# Editing a nanobody against a Helicobacter nuclear transport factor 2 family protein

We start with a 116-residue nanobody whose three CDR loops rest against helices, strands and loops of its target, a nuclear transport factor 2 family protein from Helicobacter. Every structure and binding effect here is computed, not measured.

Here is the target: MTNISEYEAIIEVINTYLKGANSGKSELMKPAFANNAIMQGTNKDGSIVSGSIENLYKVIDESGEAKGAKSHIDVLYIGESIASVRVMIENWHGLHFTDLHQLFKSNGQWKIVAKAYHTH

And here is the starting binder: EVQLVESGGGLVQPGRSLTLSCAASGFPFFTTRFGWYRQAPGKQRELVAAIRLESTKYADSVKGRFTISRDNAKNSIYLQMNSLRPEDTALYYCAARMLFSDEDYWGQGTQVTVSS

In silico complex, binder last:
């Protein structure tokens, strides 16, 4: 049964991701992700990236703080053990993204297991 | 197709300066991580300097002497090397990694030799 506390827990996971992204400190976002999480997406030039979430952490640590970034979170689906969330990000170092995050609940905790993104 | 071509190496006396250039084509320039690495004979390749977005990073051994910079209009990355020392002698490589990618691209290298 989905309730408000599950919704709030999922939002907090996404906020943990965003805190790391905006601060330039991947250590802050790691609790939001499963250890074996993956990331796939399209960069602005049309190239496709696919690999471990570790690639995100490296970029975050190399990029510094994103002071002007803004984001919006849309919870698209909440089930018993799975969830889907869309995140719109504007002005992360001048870049704009749409993220789709798939979350999985294990041992009472929600974590992101897959991130797909599009660079605008 | 992507390409990295280094230039500017040479033989110089200690205390002098050199500027290395890397012509980079086929990369989204602002978001790509560009780096200068160096490898002396018999040693492992080491990071010298890197730049991505507005952030730079330097090896401790070159801080205050070397400066990495980027000119987006010329699709070029530079390494200004001041106060050169014999231990800076190495083959210097330009390297690139696109945003969120785990693939590295390497140039052919340019030799810098610092000796009397």
């Amino acid at each position: 049964m989905t309730n408000i506390s599950e919704y709030e827990a999922i939002i907090e996971v996404i906020n943990t991701y965003l805190k790391g992204a905006n601060s330039g400190k991947s250590e802050l976002m790691k609790p939001a992700f499963a250890n074996n999480a993956i990331m796939q997406g399209t960069n602005k030039d049309g190239s496709i990236v696919s690999g471990s979430i570790e690639n995100l952490y490296k970029v975050i640590d190399e990029s510094g703080e994103a002071k002007g970034a803004k984001s919006h979170i849309d919870v698209l689906y909440i089930g018993e053990s799975i969830a889907s969330v869309r995140v719109m990000i504007e002005n992360w170092h001048g870049l704009h993204f749409t993220d789709l995050h798939q979350l999985f609940k294990s041992n009472g905790q929600w974590k992101i297991v897959a991130k797909a993104y599009h660079t605008h | 197709e992507v390409q990295l071509v280094e230039s500017g190496g040479g033989l110089v006396q200690p205390g002098r300066s050199l500027t290395l250039s890397c012509a980079a084509s086929g990369f989204p320039f602002f978001t790509t991580r560009f780096g200068w690495y160096r490898q002396a004979p018999g040693k492992q390749r080491e990071l010298v300097a890197a730049i991505r977005l507005e952030s730079t990073k330097y090896a401790d051994s070159v801080k205050g002497r070397f400066t990495i910079s980027r000119d987006n209009a010329k699709n070029s990355i530079y390494l200004q090397m001041n106060s050169l020392r014999p231990e800076d002698t190495a083959l210097y490589y330009c390297a690139a990694r696109m945003l969120f990618s785990d693939e590295d691209y390497w140039g052919q290298g340019t030799q810098v030799t610092v000796s009397s």

Numbering runs sequentially along each chain, without an antibody scheme. In the binder's CDR1, P28 and T31 lie against target D45 and L95, while R33 forms a salt bridge with target E62. In CDR2, R52 also pairs with target E62, L53 meets target S63, W92 and H93, and S55 hydrogen-bonds to the backbone of target S63. In CDR3, R97 sits near the like-charged target K58, L99 touches target V59, and F100 nestles among hydrophobic target side chains.

## 1. T31->K

Consider T31->K. Relative to the starting design, predicted affinity is sharply lowered. The threonine rests on target L95, whereas with lysine the binder cannot be placed reliably. A long, charged side chain may be a poor neighbour for that leucine.

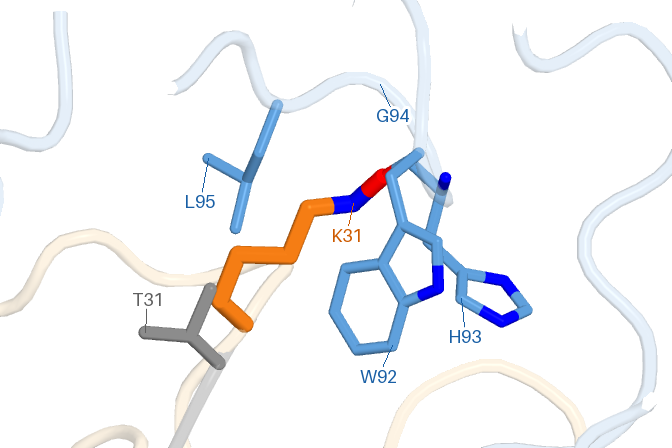
T31->K beside target W92, H93, G94 and L95, with the old side chain gray, the new one orange and target residues blue. Only one of the repeated predictions is pictured each time, with dashes for its possible hydrogen bonds; the text counts only contacts that most of the models share.

## 2. P28->N

Benchmarked against the best design so far, still the start, P28->N ranks about equally for predicted binding. Proline leans on target D45, while asparagine only grazes it, so this contact probably contributes little. Proline stays.

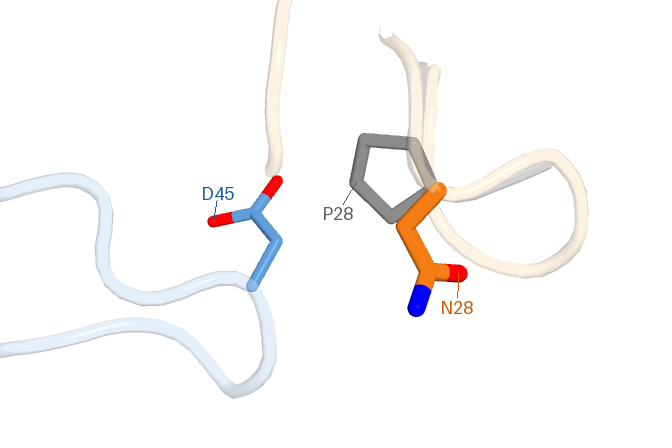
P28->N beside target D45.

## 3. F100->W

Note that F100->W is expected to weaken the complex greatly. The phenylalanine sits among target M39, V49, L56, V59, F97 and Y117, and its backbone hydrogen-bonds to target N55. Tryptophan yields no dependable binding arrangement, perhaps because its double ring is too bulky for this pocket.

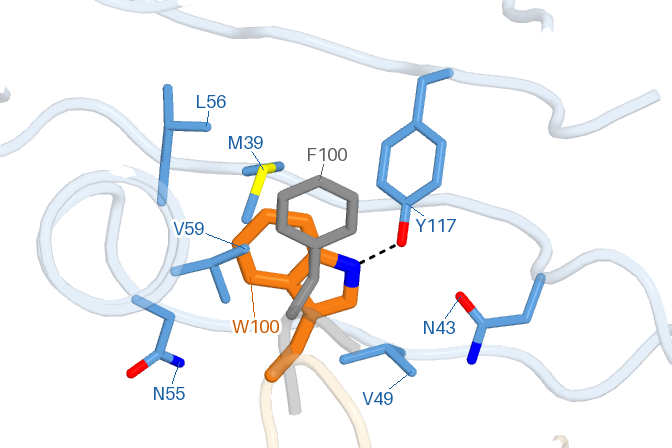
F100->W with target M39, N43, V49, N55, L56, V59 and Y117.

## 4. F100->H/D102->Q

Consider F100->H/D102->Q. Predicted affinity falls far below that of the best design so far. Binder D102 only brushes target N55, and the variant's placement is too uncertain to read new contacts. A polar histidine in the hydrophobic pocket is a plausible problem, but we cannot separate the two edits.

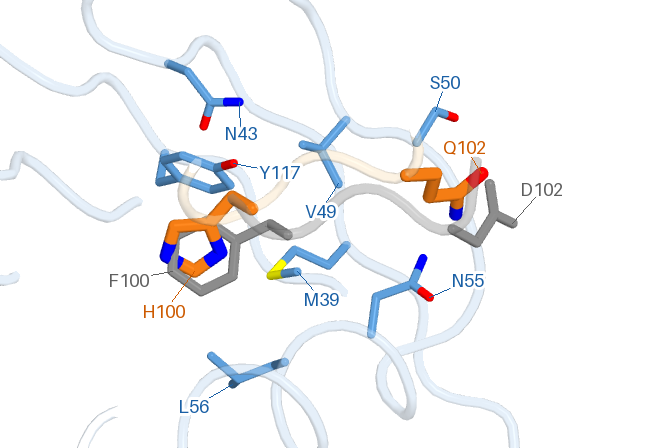
F100->H/D102->Q with target M39, N43, V49, S50, N55, L56 and Y117.

## 5. F100->Y

Against the best design so far, the F100->Y variant ranks far lower for predicted binding. Tyrosine adds just a hydroxyl to the ring in the pocket, yet no convincing complex emerges. That hydroxyl may lack room, or be costly to bury.

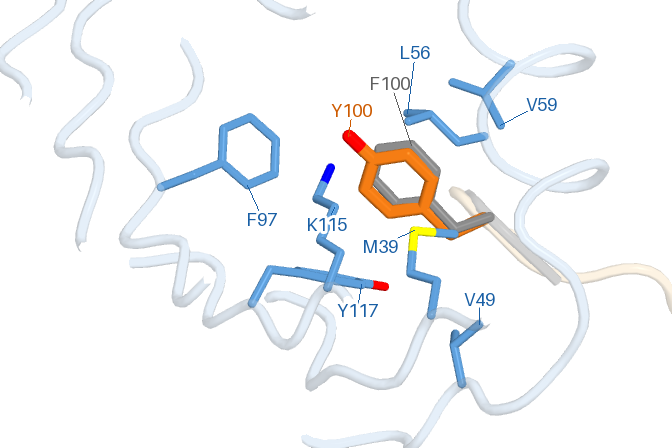
F100->Y with target M39, V49, L56, V59, F97, K115 and Y117.

## 6. F100->L

F100->L is expected to leave the complex much weaker. Again, the binder's position is uncertain. Leucine is hydrophobic but smaller and branched, which suggests that the pocket needs the shape of the flat ring as well as its oiliness.

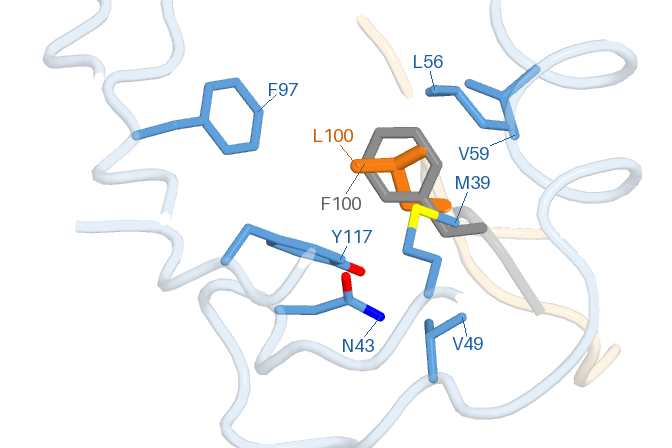
F100->L with target M39, N43, V49, L56, V59, F97 and Y117.

## 7. L53->F

Now consider L53->F. Relative to the best design so far, predicted affinity is raised. Phenylalanine keeps leucine's contacts with target S63, W92 and H93 and also reaches target L95, so the larger ring seems to cover this partly aromatic patch more fully.

Elsewhere, binder R97 gains a salt bridge to target E62, binder P28 eases away from target D45, and binder F100 loses its backbone hydrogen bond to target N55. These shifts may matter too. We carry F53 forward.

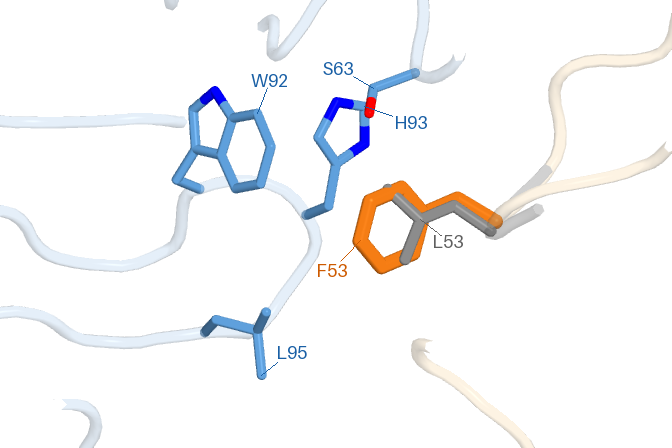
L53->F with target S63, W92, H93 and L95.

## 8. F100->Q

Benchmarked against this new best, the F100->Q variant ranks far lower for computed binding. Glutamine still touches target M39, V49, V59 and Y117, even hydrogen-bonding to that tyrosine, but it loses target L56 and F97. The polar bond apparently cannot repay the lost hydrophobic packing.

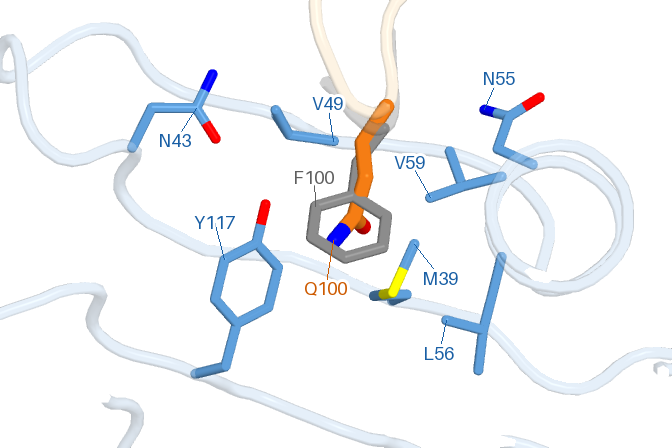
F100->Q with target M39, N43, V49, N55, L56, V59 and Y117.

## 9. F53->L/D102->S

Note that F53->L/D102->S is expected to weaken the complex. Returning to leucine gives up target L95, while binder position 102 skims target N55 with either side chain. Given the earlier comparison of leucine and phenylalanine alone, the reversal is the likely cause, although serine's own effect is unknown.

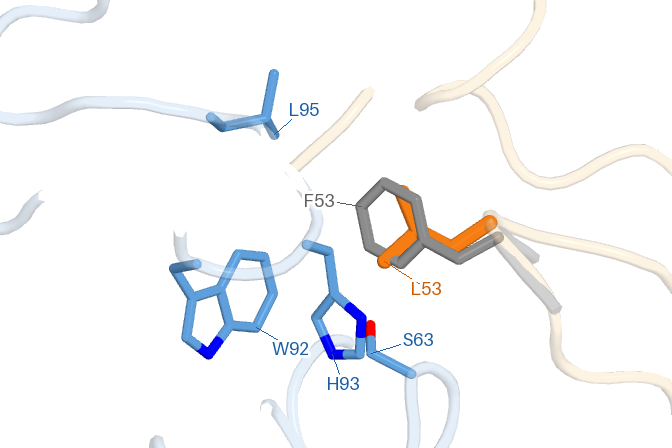
F53->L with target S63, W92, H93 and L95.

## 10. R97->Y

Take R97->Y. Relative to the best design so far, modelled affinity is lowered. Arginine's salt bridge with target E62 disappears, and tyrosine makes only glancing contact with target K58. Binder R52 picks up target S63, but that seems not to replace the charge pair.

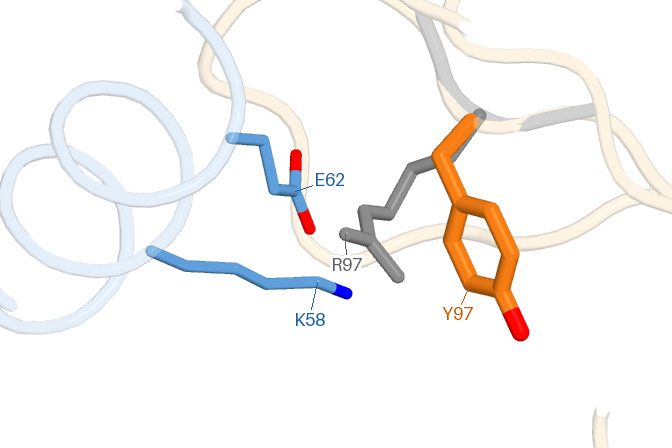
R97->Y with target K58 and E62.

## 11. F100->N

Compared with the best design so far, F100->N ranks far lower for predicted binding. The binder sits differently, with asparagine outside the pocket, touching target L95 and hydrogen-bonding to the backbone of target H93. This suggests that phenylalanine helps anchor the whole arrangement.

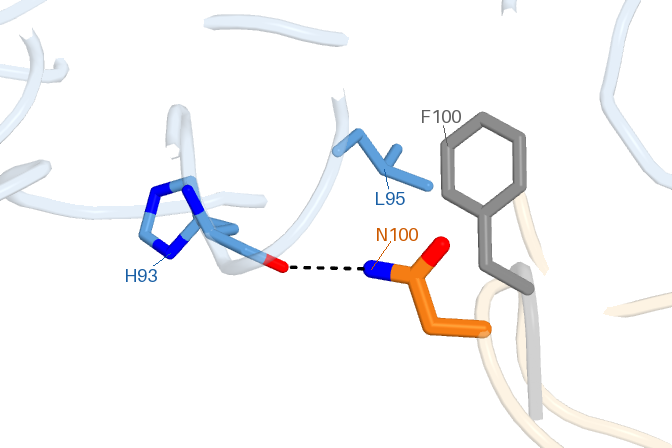
F100->N with target H93 and L95, the old binder laid onto the new pose.

## 12. T31->M/F53->T

T31->M/F53->T is expected to weaken the complex severely. Both outgoing residues touch target L95, and the variant has no trustworthy placement. Methionine might crowd that spot, and threonine might leave the patch around target W92 uncovered, but either edit or both could be responsible.

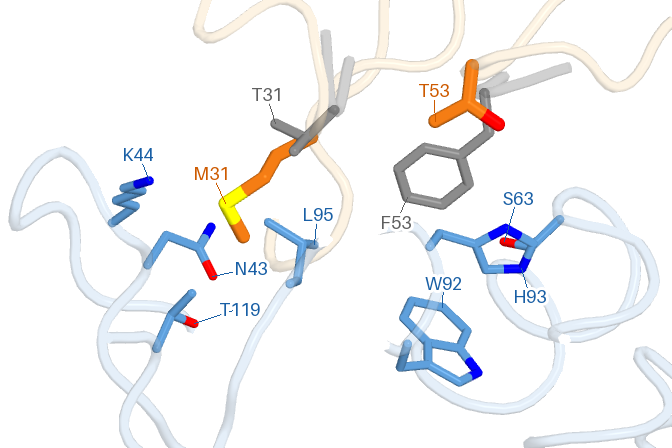
T31->M/F53->T with target N43, K44, S63, W92, H93, L95 and T119, the variant laid onto the earlier design's pose.

## 13. R97->H

Consider R97->H. Predicted affinity drops below that of the best design so far. Histidine lies against target K58 and hydrogen-bonds to it, and binder R52 again gains target S63. As with tyrosine, though, the bridge to target E62 is gone, which points to the value of a positive charge here.

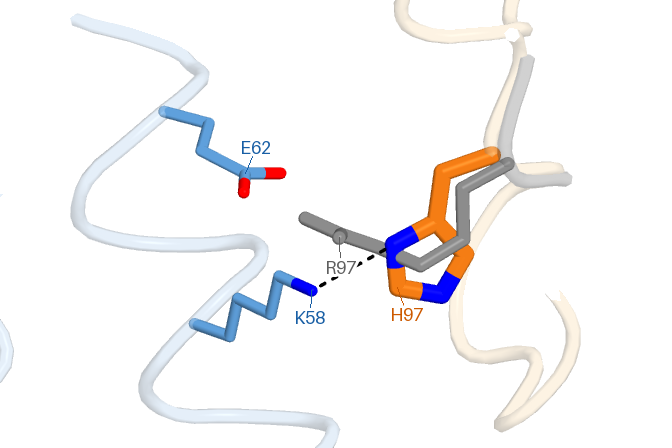
R97->H with target K58 and E62.

## 14. P28->N/L99->I

Benchmarked against the best design so far, P28->N/L99->I ranks about equally for predicted binding. Isoleucine preserves leucine's contact with target V59 and its backbone hydrogen bond to target N43. The asparagine merely brushes target K44 and D45, and binder R52 gains contact with target V59. Both edits appear tolerated, but neither is carried forward.

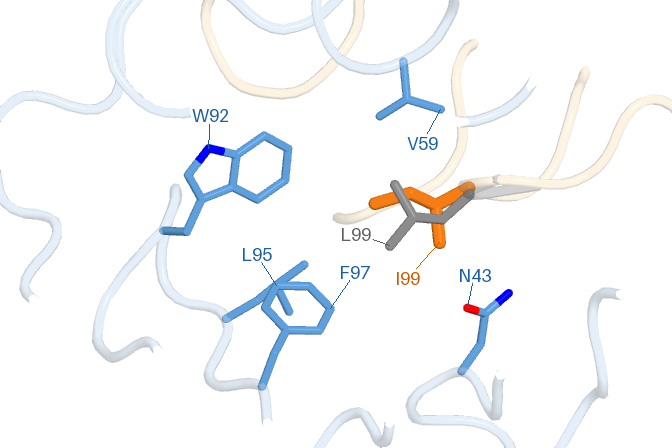
L99->I with target N43, V59, W92, L95 and F97.

## 15. L99->E

Note that L99->E is expected to weaken the complex greatly. Glutamate rests against target N43 and hydrogen-bonds to the backbone of target K44, giving up leucine's contact with target V59 and its backbone bond to target N43. Binder R52 gains target V59 and S63. Since isoleucine is tolerated, the trouble is probably a charge in a hydrophobic spot.

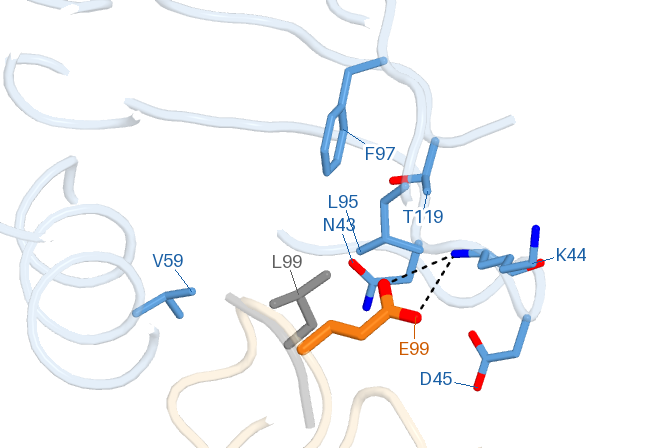
L99->E with target N43, K44, D45, V59, L95, F97 and T119.

## 16. R52->L/S55->N

Consider R52->L/S55->N. Relative to the best design so far, predicted affinity is raised. Leucine trades arginine's salt bridge with target E62 for packing against target E62 and S63. Where serine touches target S63, asparagine also reaches target G64 and hydrogen-bonds to the backbone of target E62. Binder F100 adds contact with target W92.

With binder R33 and R97 still paired to target E62, another arginine may be worth less than a close fit. The credit belongs to the edits jointly, and we keep both.

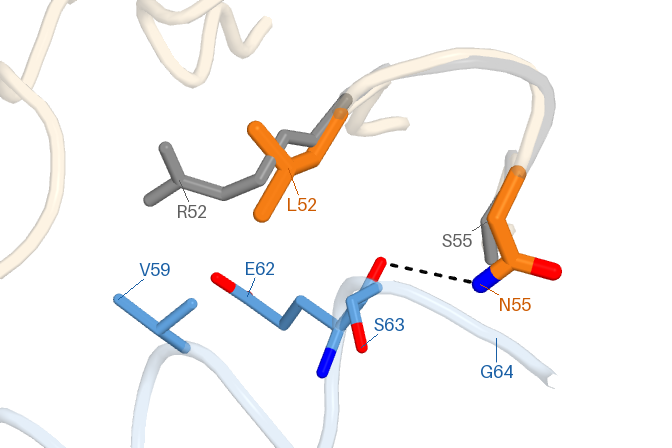
R52->L/S55->N with target V59, E62, S63 and G64.

## What this target wants

The overall best design carries R52->L/L53->F/S55->N and ranks far above the start for predicted binding, with a confidently modelled interface.

Here is its sequence: EVQLVESGGGLVQPGRSLTLSCAASGFPFFTTRFGWYRQAPGKQRELVAAILFENTKYADSVKGRFTISRDNAKNSIYLQMNSLRPEDTALYYCAARMLFSDEDYWGQGTQVTVSS

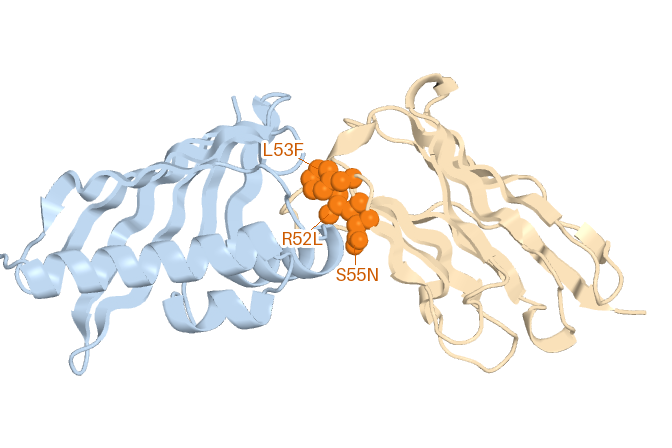
The whole final complex, with the target pale blue, the binder pale orange and side chains that differ from the start as orange spheres.

Above all, the predictions favor phenylalanine at binder position 100, in the pocket lined by target M39, V49, L56, V59, W92, F97 and Y117. Beside it, they favor leucine or isoleucine at 99, against target V59. They prefer phenylalanine to leucine at binder 53, where it reaches target L95 alongside the small binder T31.

Around target E62, they favor arginine at binder 97 and the combination of leucine at 52 with asparagine at 55. Binder R33 bridges to that glutamate and binder K57 hydrogen-bonds to the backbone of target D61, though no edit tests either. Binder positions 28 and 102 look peripheral.

The predictions argue against lysine at binder 31, glutamate at 99, removing the charge at 97, and anything tried in place of F100, whether larger, smaller or more polar. At positions 97, 99 and 100, a new hydrogen bond does not appear to make up for lost hydrophobic fit or charge pairing.